# A minibinder against a Bhargavaea GrpB domain

A histidine, set in a loop between a glutamate and a glycine, marked one side of a site that also held several lysines and arginines. The target was a GrpB domain from Bhargavaea, a predicted nucleotidyltransferase of the UPF0157 family.

Target sequence: MRNLEMVAYRREWATEFKETARKLKKILGENLTDIHHIGSTSIPGMAAKPVIDILVEVRDIGELETFNHQMELEGFVARGEHGVPGRRYFVRAEGNVHTHHVHMFANGSDQVKRHLAFRDYLRKHPVEAERYRSLKMRIAEEGVKDVKLYQERKAPLIRELQESAEKWMEARNAKTP

Starting minibinder, 79 residues: MDEDEEAFQRLLGFDKIVESPSSSEGEKAAARARIEAIFREHPILGGPAQAIVIDNPGVSSEELLLEIFYELSDIFDAL

Co-folded model of the target and the binder:
Amino acid sequence: MRNLEMVAYRREWATEFKETARKLKKILGENLTDIHHIGSTSIPGMAAKPVIDILVEVRDIGELETFNHQMELEGFVARGEHGVPGRRYFVRAEGNVHTHHVHMFANGSDQVKRHLAFRDYLRKHPVEAERYRSLKMRIAEEGVKDVKLYQERKAPLIRELQESAEKWMEARNAKTP
Amino acid sequence: MDEDEEAFQRLLGFDKIVESPSSSEGEKAAARARIEAIFREHPILGGPAQAIVIDNPGVSSEELLLEIFYELSDIFDAL
């Protein structure tokens, strides 16, 4: 059974994001309209699997396959939609160990809004972020190595946080006419 | 999303049946059929699962399913 890879927050994750973002901007050129660090590694203090999640907004999602070769030269293997309609997904790995996940969407898509809502909510709500961090660390401290058990145990809190983030973002948008 | 997360939890439950030494072969077969149906009905789960099967020809069903669960964990951690 593969081991669960949960580690304490590392400030180097922000640097790793910036270095990768530079490469992606060079590859995608004018098609890239925005690039974001997302996922648990984007939340200061958060425990995470040490995989850098990157969200890219592009002008023309339909042209992204033309960049697949350039992406592969930098170690990013294209996975197409990988189950999420309208996404182009890339994985960078060292052997069997994933190091980066890249999610590309059309500029302004609902997926972009959802990812940023969750990230921004946890960045701005340290009590809720600490609830999530503590749960992840408790699972790891109990010696849980089974990825299936890890996912099962965290699901109720993730559901709650996702709902809270969406409500929070809706309230923010209603206040910024 | 809630629907997909609920489906992932059902998938975990059916996998427990497949893995349990107390399950009959009939129960395991039924659980496997439910797992396949979940993959068909939920592209966020089925797409990654299919990619792993394609990328790993000749790998056993048990090893593939474990690799699929690691991939799904990555997906739901990113959400």
């Amino acid at each position: 059974m593969r081991n669960l890879e949960m580690v304490a927050y590392r400030r180097e994750w922000a640097t790793e994001f910036k270095e990768t973002a530079r490469k992606l901007k060079k590859i995608l050129g004018e098609n890239l309209t925005d690039i974001h660090h997302i996922g648990s590694t984007s939340i200061p203090g958060m425990a995470a699997k040490p995989v850098i999640d990157i969200l890219v907004e592009v002008r023309d999602i339909g042209e992204l396959e033309t960049f697949n070769h350039q992406m592969e030269l930098e170690g990013f293997v294209a996975r197409g939609e990988h189950g999420v309609p309208g996404r182009r997904y890339f994985v960078r790995a060292e052997g069997n160990v994933h190091t980066h996940h890249v999610h590309m969407f059309a500029n302004g898509s609902d997926q972009v809004k959802r990812h940023l809502a969750f990230r921004d909510y946890l960045r701005k709500h340290p009590v809720e972020a600490e609830r999530y961090r503590s749960l992840k660390m408790r699972i790891a401290e109990e010696g849980v190595k089974d990825v299936k058990l890890y996912q099962e145990r965290k699901a109720p809190l993730i559901r709650e946080l996702q709902e809270s983030a969406e409500k929070w973002m809706e309230a923010r948008n209603a206040k910024t006419p | 999303m809630d629907e997909d997360e609920e489906a992932f939890q059902r998938l975990l439950g059916f996998d427990k049946i497949v893995e349990s030494p107390s399950s009959s072969e009939g129960e395991k077969a039924a659980a496997r059929a439910r797992i396949e149906a979940i993959f068909r009905e939920h592209p966020i789960l089925g797409g990654p699962a299919q990619a792993i099967v394609i990328d790993n020809p000749g790998v056993s069903s048990e090893e593939l399913l474990l690799e699929i669960f690691y991939e799904l964990s990555d997906i739901f951690d990113a959400l």

All structures and changes in binding were computed, and none was measured at the bench.

## The histidine loop and the binder's helices

The first variant was Gln9Arg+Asp15Glu+Gly47Ser, in binder helices 1 and 3. The starting design could not be placed reliably on the target, so the old residues had no assignable contacts. When introduced, these changes impaired predicted binding and were dropped. Placement stayed uncertain, leaving no contacts to explain the decline.

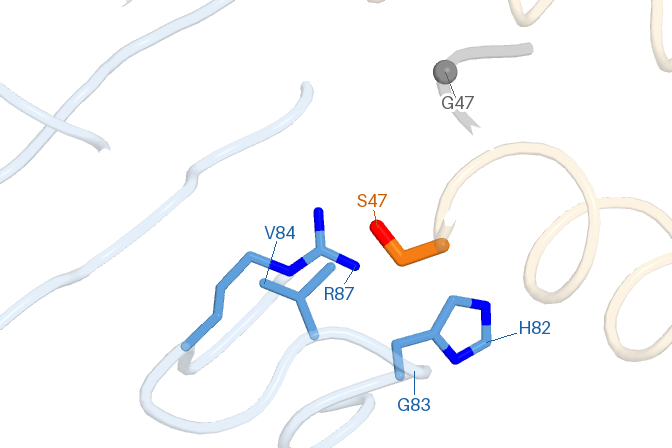
Gly47Ser near target His82, Gly83 and Val84, with the old binder laid onto the new pose, the old residue gray, the new one orange and the target's residues blue. Only one of the repeated predictions is pictured each time, with dashes for its possible hydrogen bonds; the discussion ignores those that don't recur across predictions.

Gln9Phe+Tyr70Phe+Ser73Asp altered helices 1 and 4, again at residues without known partners. It appeared to weaken modelled binding, and the starting design remained the baseline. No dependable pose emerged to suggest why.

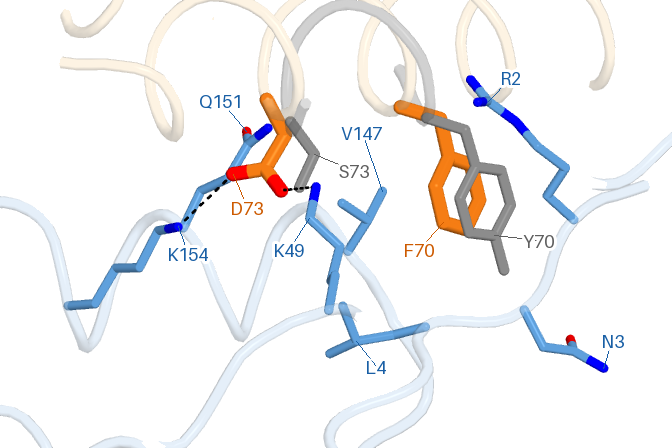
Tyr70Phe and Ser73Asp near target Arg2, Lys49, Gln151 and Lys154.

Asp4Tyr+Glu36His+Pro48Leu replaced residues in helices 1, 2 and 3 whose contacts were likewise unknown. Were the binder to take on these changes, the predicted result would be a large improvement in binding, so this became the baseline. Binder Tyr4 now rested on target Val84, and Leu48 on target His82 and Gly83, while His36 found no lasting partner. Covering the loop with larger, less polar side chains probably helped settle the binder, though no change was tested alone.

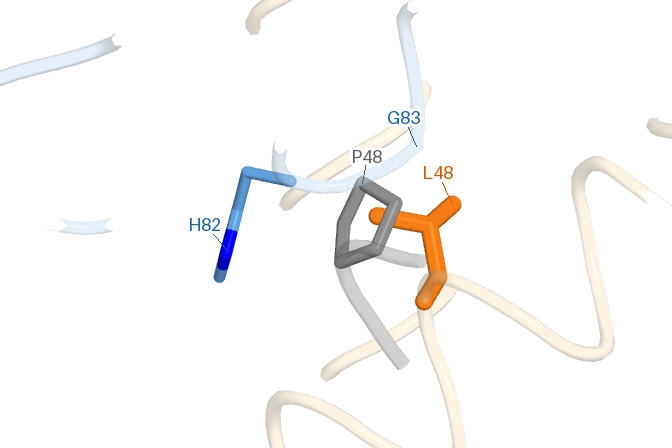
Pro48Leu beside target His82 and Gly83.

Leu12Tyr+Glu19Ala+Leu79Ser involved helix 1 and the binder's tail. Leu12 had lain against target Lys148 and Glu152, Glu19 had formed a salt bridge with that lysine, and Leu79 had touched target Phe118. The computed interaction suffered heavily, and the variant was discarded. It had no reliable pose. Crowding at position 12, the missing charge or the loss of a hydrophobic tail could each have contributed.

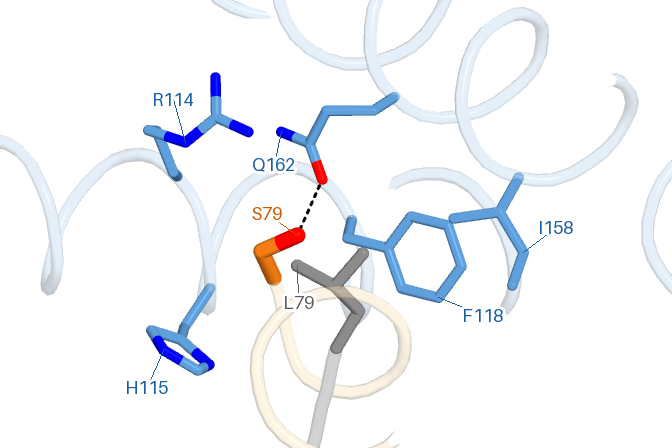
Leu79Ser among target His115, Phe118, Ile158 and Gln162.

In Gln9Met+Gly47Gln+Glu71Asp, only Glu71 of helix 4 had held steady contacts, pairing with target Arg2 and both touching and hydrogen-bonding to target His82. Once introduced, the set improved predicted binding and became the baseline. The shorter Asp71 kept those interactions, Met9 settled on target Glu152, and Gln47 grazed target Glu81. Binder Tyr4 and Leu79 also reached target Gly83 and Gln162 respectively, while Phe8 left target Glu152. Broader packing may have explained the gain, but the credit could not be divided.

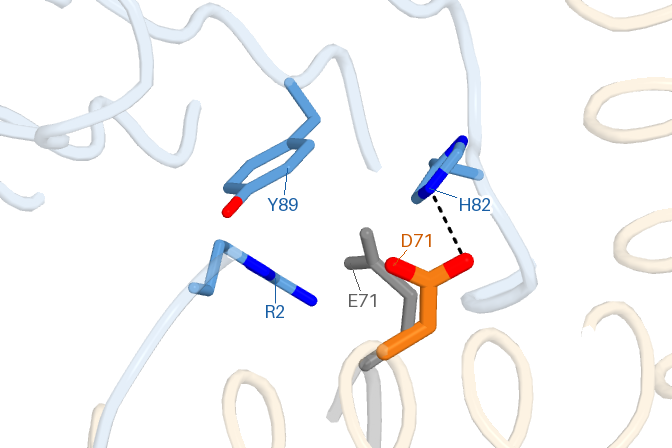
Glu71Asp with target Arg2, His82 and Tyr89.

## Around target Lys148 and His82

Leu66Asp replaced a helix 4 leucine that had only brushed target Val147. It appeared to improve modelled binding and was carried forward. Asp66 formed a salt bridge with target Lys148, suggesting that a complementary charge suited this spot better than a scarcely used hydrophobic group. Elsewhere, binder Gln47 gained packing against target Gly83 and Tyr70 against target Met1, while Asp71 lost its bridge to target Arg2.

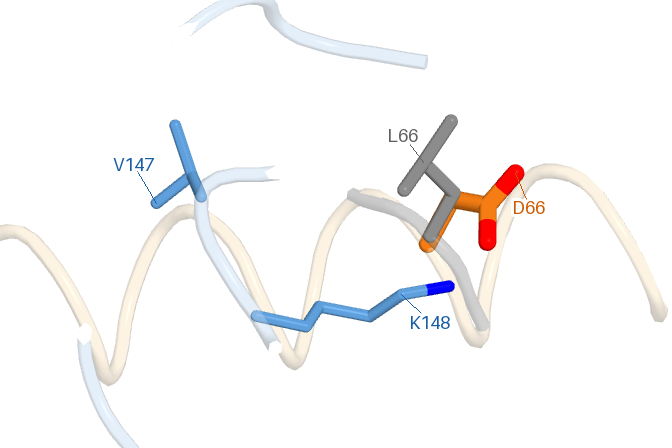
Leu66Asp beside target Val147 and Lys148.

Asp71Arg reversed the charge of the helix 4 residue that leaned on target His82 and hydrogen-bonded to it. Were the binder to adopt it, a large loss of binding would be expected, so Asp71 stayed. The variant could not be placed with confidence. Both glutamate and aspartate had engaged the histidine, and a long cation, unable to accept a hydrogen bond as they could, probably fitted poorly.

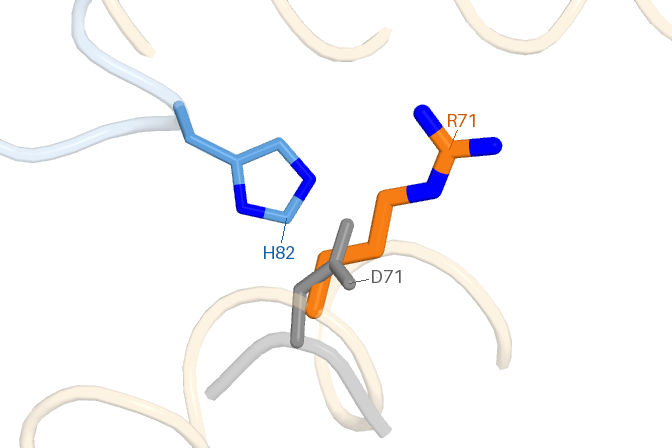
Asp71Arg beside target His82.

Glu19Trp changed a helix 1 residue with no persistent target contact in this baseline. The predicted interaction suffered greatly, and the change was dropped. No trustworthy pose remained, and the contacts did not explain the loss. An acid near target Lys148 may have mattered even without a steady bridge.

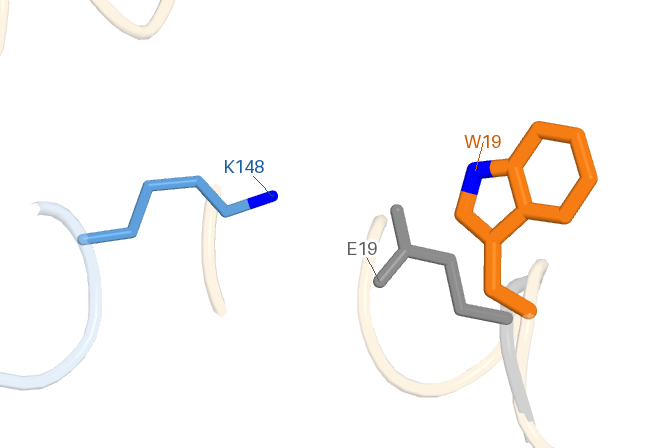
Glu19Trp near target Lys148, with the variant laid onto the baseline's pose.

## Helix 4 and its neighbours

Leu48Ile+Ser73Asp+Phe76Leu changed the leucine on the target's histidine loop and two helix 4 residues lying against target Gln151, to which Ser73 also hydrogen-bonded. In this binder, the set sharply impaired predicted binding and was not kept. Ile48 and Leu76 retained their partners, while Asp73 traded target Gln151 for salt bridges with Lys49 and Lys154 and packing against Val147 and Tyr150. Among other shifts, binder Asp77 lost its hydrogen bond to target Gln151. The new bridges apparently could not offset the disturbance around that glutamine or the altered hydrophobic shapes.

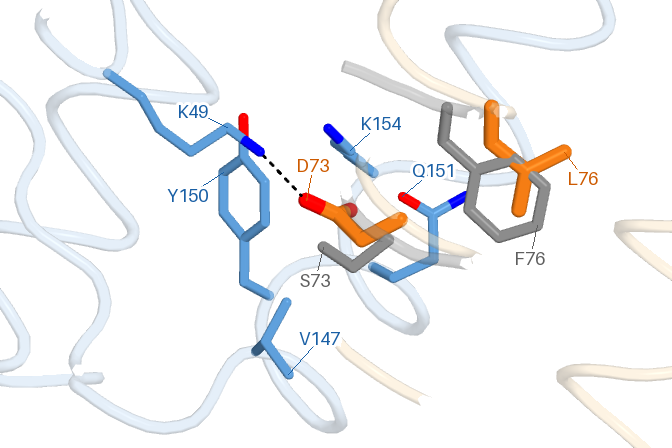
Ser73Asp and Phe76Leu with target Lys49, Tyr150, Gln151 and Lys154.

Phe69Leu+Tyr70Glu+Phe76Met removed aromatic rings from helix 4. Phe69 had covered target Lys148, Phe76 had met target Gln151, and Tyr70 had lain on target Met1 and Arg2, bonding to the arginine's backbone. The changes appeared to weaken computed binding severely, and the baseline stood. Those partners all persisted, and Glu70 added contacts including a bridge to target Arg2, but binder Gln47, Asp74 and Ala78 lost packing on target Gly83, His101 and His103 respectively. The rings may have seated the helix in a way that flexible replacements could not.

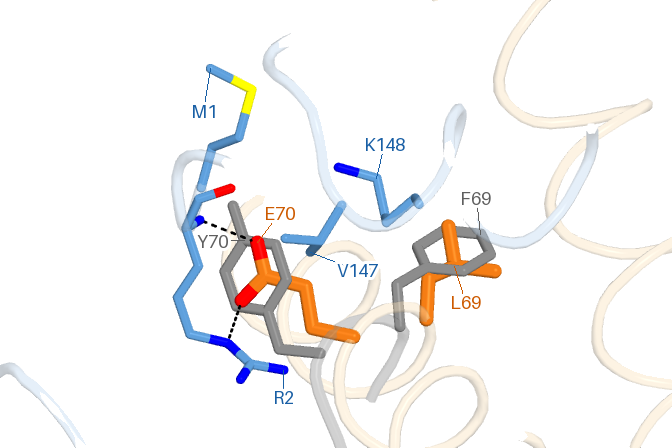
Tyr70Glu and Phe69Leu with target Met1, Arg2, Val147 and Lys148.

Glu5Asp+Leu12Pro+Phe69Trp altered a salt bridge from Glu5 to target Arg159, together with two hydrophobic residues against target Lys148. Were the binder to carry this set, the modelled result would be a steep loss of binding, and it was rejected. The pose became uncertain. Proline probably disrupted helix 1, although the shorter acid or the bulkier ring could also have been responsible.

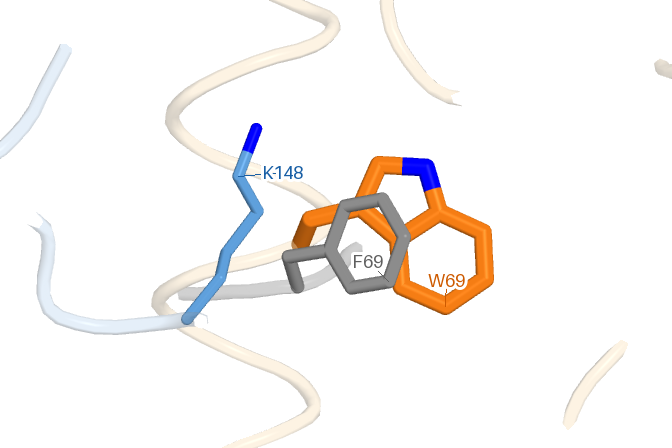
Phe69Trp near target Lys148, with the variant laid onto the baseline's pose.

Asp15Trp+Glu19Lys+Asp77Leu removed acids from helices 1 and 4. Asp15 had skimmed target Lys148, Glu19 had no stable partner, and Asp77 had bridged target Lys49 and Lys154 while hydrogen-bonding to Gln151. The predicted interaction suffered badly, so the acids stayed. No clear pose survived, plausibly because a less negative binder was a poorer match for these lysines.

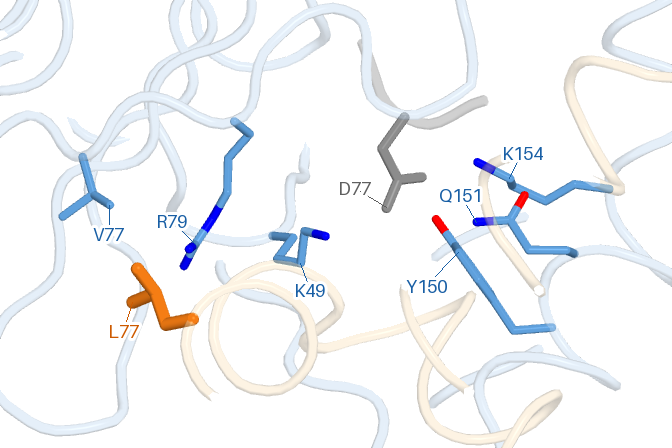
Asp77Leu near target Lys49, Gln151 and Lys154, overlaid on the baseline's pose.

## The two ends of the binder

Met1Glu+Gln47Asn+Leu79Gln changed both termini and helix 3. Binder Met1 had touched target Arg114, Gln47 had hydrogen-bonded to target Glu81 and the Gly83 backbone, and Leu79 had rested on target Phe118 and Gln162. When introduced, the changes impaired modelled binding and were set aside. Glu1 had no steady partner, and Asn47 and Gln79 made only glancing contacts, though binder Ala51 reached target His82. Shorter reach at the loop and more polar ends were plausible causes.

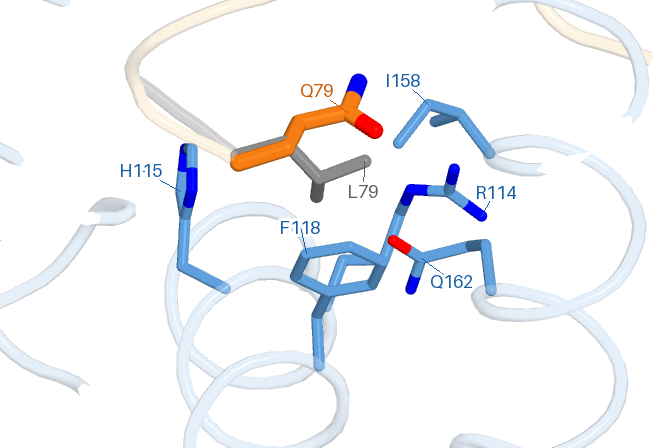
Leu79Gln among target His115, Phe118, Ile158 and Gln162.

Phe8Glu replaced a helix 1 ring that had pressed against target Lys148 and Gln151. It appeared to impair predicted binding greatly, and Phe8 was retained. The binder no longer had a well-defined placement. Despite the nearby lysine, this position seemed to need a nonpolar surface against the target's side-chain stems, where a carboxylate would be costly to bury.

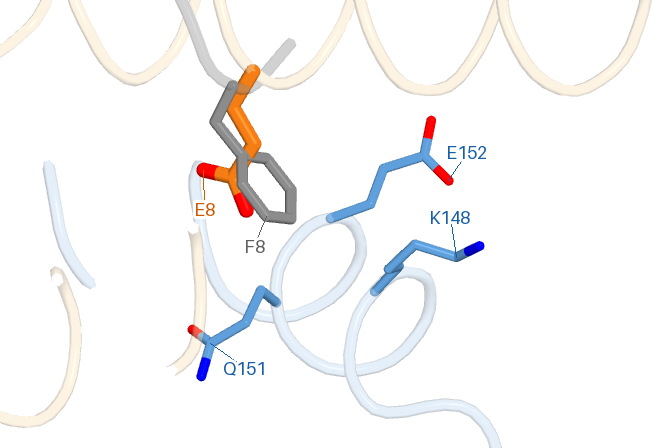
Phe8Glu near target Lys148, Gln151 and Glu152, overlaid on the baseline's pose.

Ala78Ser added a hydroxyl at the end of helix 4, where alanine had touched target His103. Were the binder to take it on, essentially no change in binding would be expected, and the baseline kept alanine. Ser78 hydrogen-bonded to target His115 instead, perhaps an even trade for the lost packing.

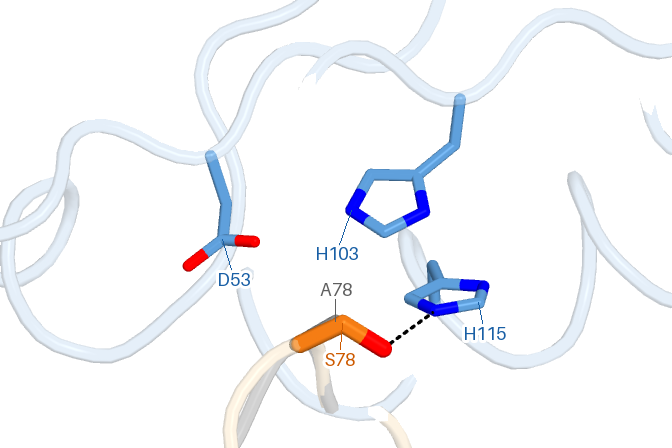
Ala78Ser with target Asp53, His103 and His115.

## Charged pairs and the packing between them

Glu5Gln+Asp66Ser+Asp74His replaced acids in helices 1 and 4. Glu5 had paired with target Arg159, Asp66 with target Lys148, and Asp74 with target Arg2 and Lys49 while touching His101. The computed interaction suffered severely, and the variant was dropped. It lacked a reliable pose, consistent with a loss of charge pairing across the site.

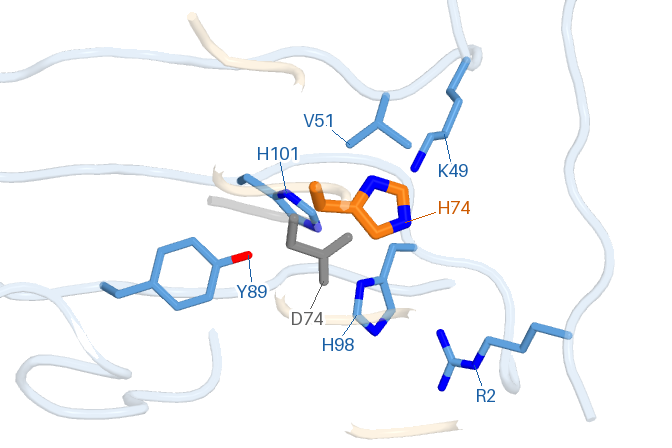
Asp74His near target Arg2, Lys49, Tyr89 and His101.

Leu12Tyr+Ser73Thr+Asp77Thr changed the leucine on target Lys148 and Glu152 and both residues hydrogen-bonded to target Gln151, of which Asp77 also bridged target Lys49 and Lys154. Introduced together, they strongly impaired predicted binding and were not kept. New contacts could not be assigned. The lost charge, threonine's poorer fit in helices or tyrosine's bulk might each have contributed.

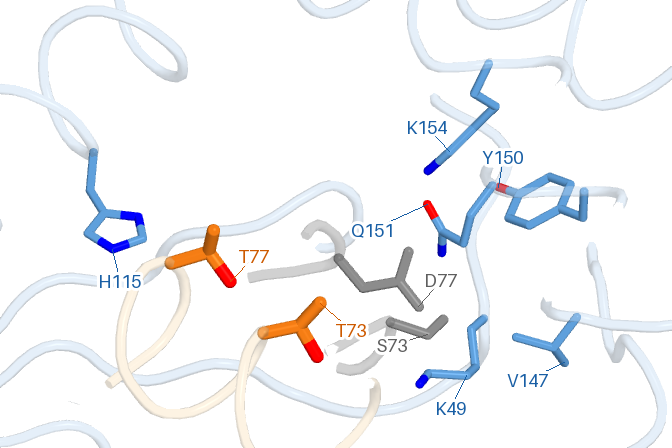
Asp77Thr and Ser73Thr near target Lys49, Gln151 and Lys154, overlaid on the baseline's pose.

Phe8Ile+Lys16Ser+Leu48Val shortened side chains in helices 1 and 3. Phe8 had met target Lys148 and Gln151, Lys16 had paired with target Glu152, and Leu48 had covered target His82 and Gly83. The set appeared to cause a large loss of modelled binding, leaving the baseline unchanged. Its pose was uncertain, possibly because the smaller, beta-branched residues left gaps and serine could not replace the salt bridge.

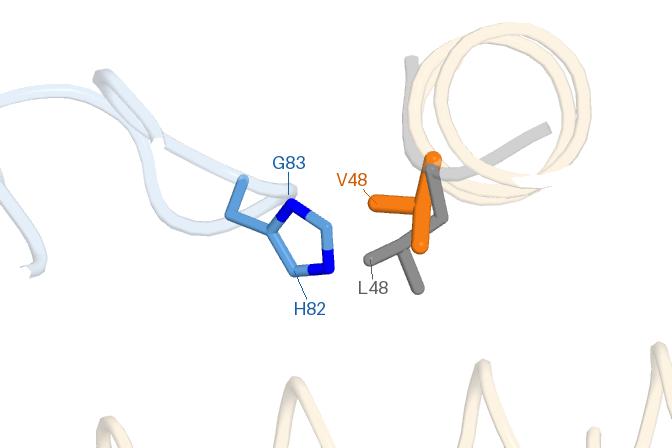
Leu48Val beside target His82 and Gly83, overlaid on the baseline's pose.

## The whole interface

The best design was Asp4Tyr+Gln9Met+Glu36His+Gly47Gln+Pro48Leu+Leu66Asp+Glu71Asp. It had a confidently modelled interface and was predicted to bind far better than the start.

Final sequence: MDEYEEAFMRLLGFDKIVESPSSSEGEKAAARARIHAIFREHPILGQLAQAIVIDNPGVSSEELLDEIFYDLSDIFDAL

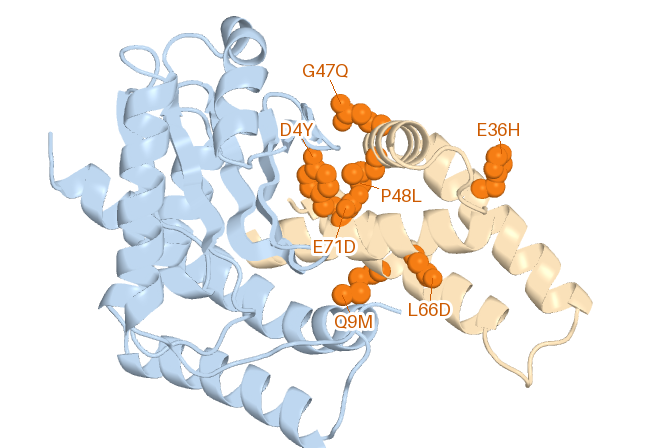
The final complex, with the target pale blue, the binder pale orange and side chains that differ from the start as orange spheres.

The predictions favored an acidic helix 4, with binder Asp66 at target Lys148, Asp71 at target His82, and Asp74 and Asp77 facing the target's Arg2, Lys49 and Lys154. Binder Glu5 and Lys16 complemented target Arg159 and Glu152. They also favored hydrophobic Phe8, Leu12 and Phe69 around target Lys148, Met9 on target Glu152, and Tyr4, Leu48 and hydrogen-bonding Gln47 on the histidine loop. Binder Tyr70 covered the target's N-terminus, Ser73 and Phe76 met target Gln151, and Leu79 reached target Phe118. Position 78 accepted alanine or serine.

The clearest things to avoid, each tested alone, were glutamate at binder position 8, tryptophan at 19 and arginine at 71. Combined changes also argued, less specifically, against removing interface acids, trimming aromatic rings, putting proline in helix 1 or making the ends polar. Extra salt bridges did not ensure better predicted binding when the surrounding packing and hydrogen bonds were disturbed.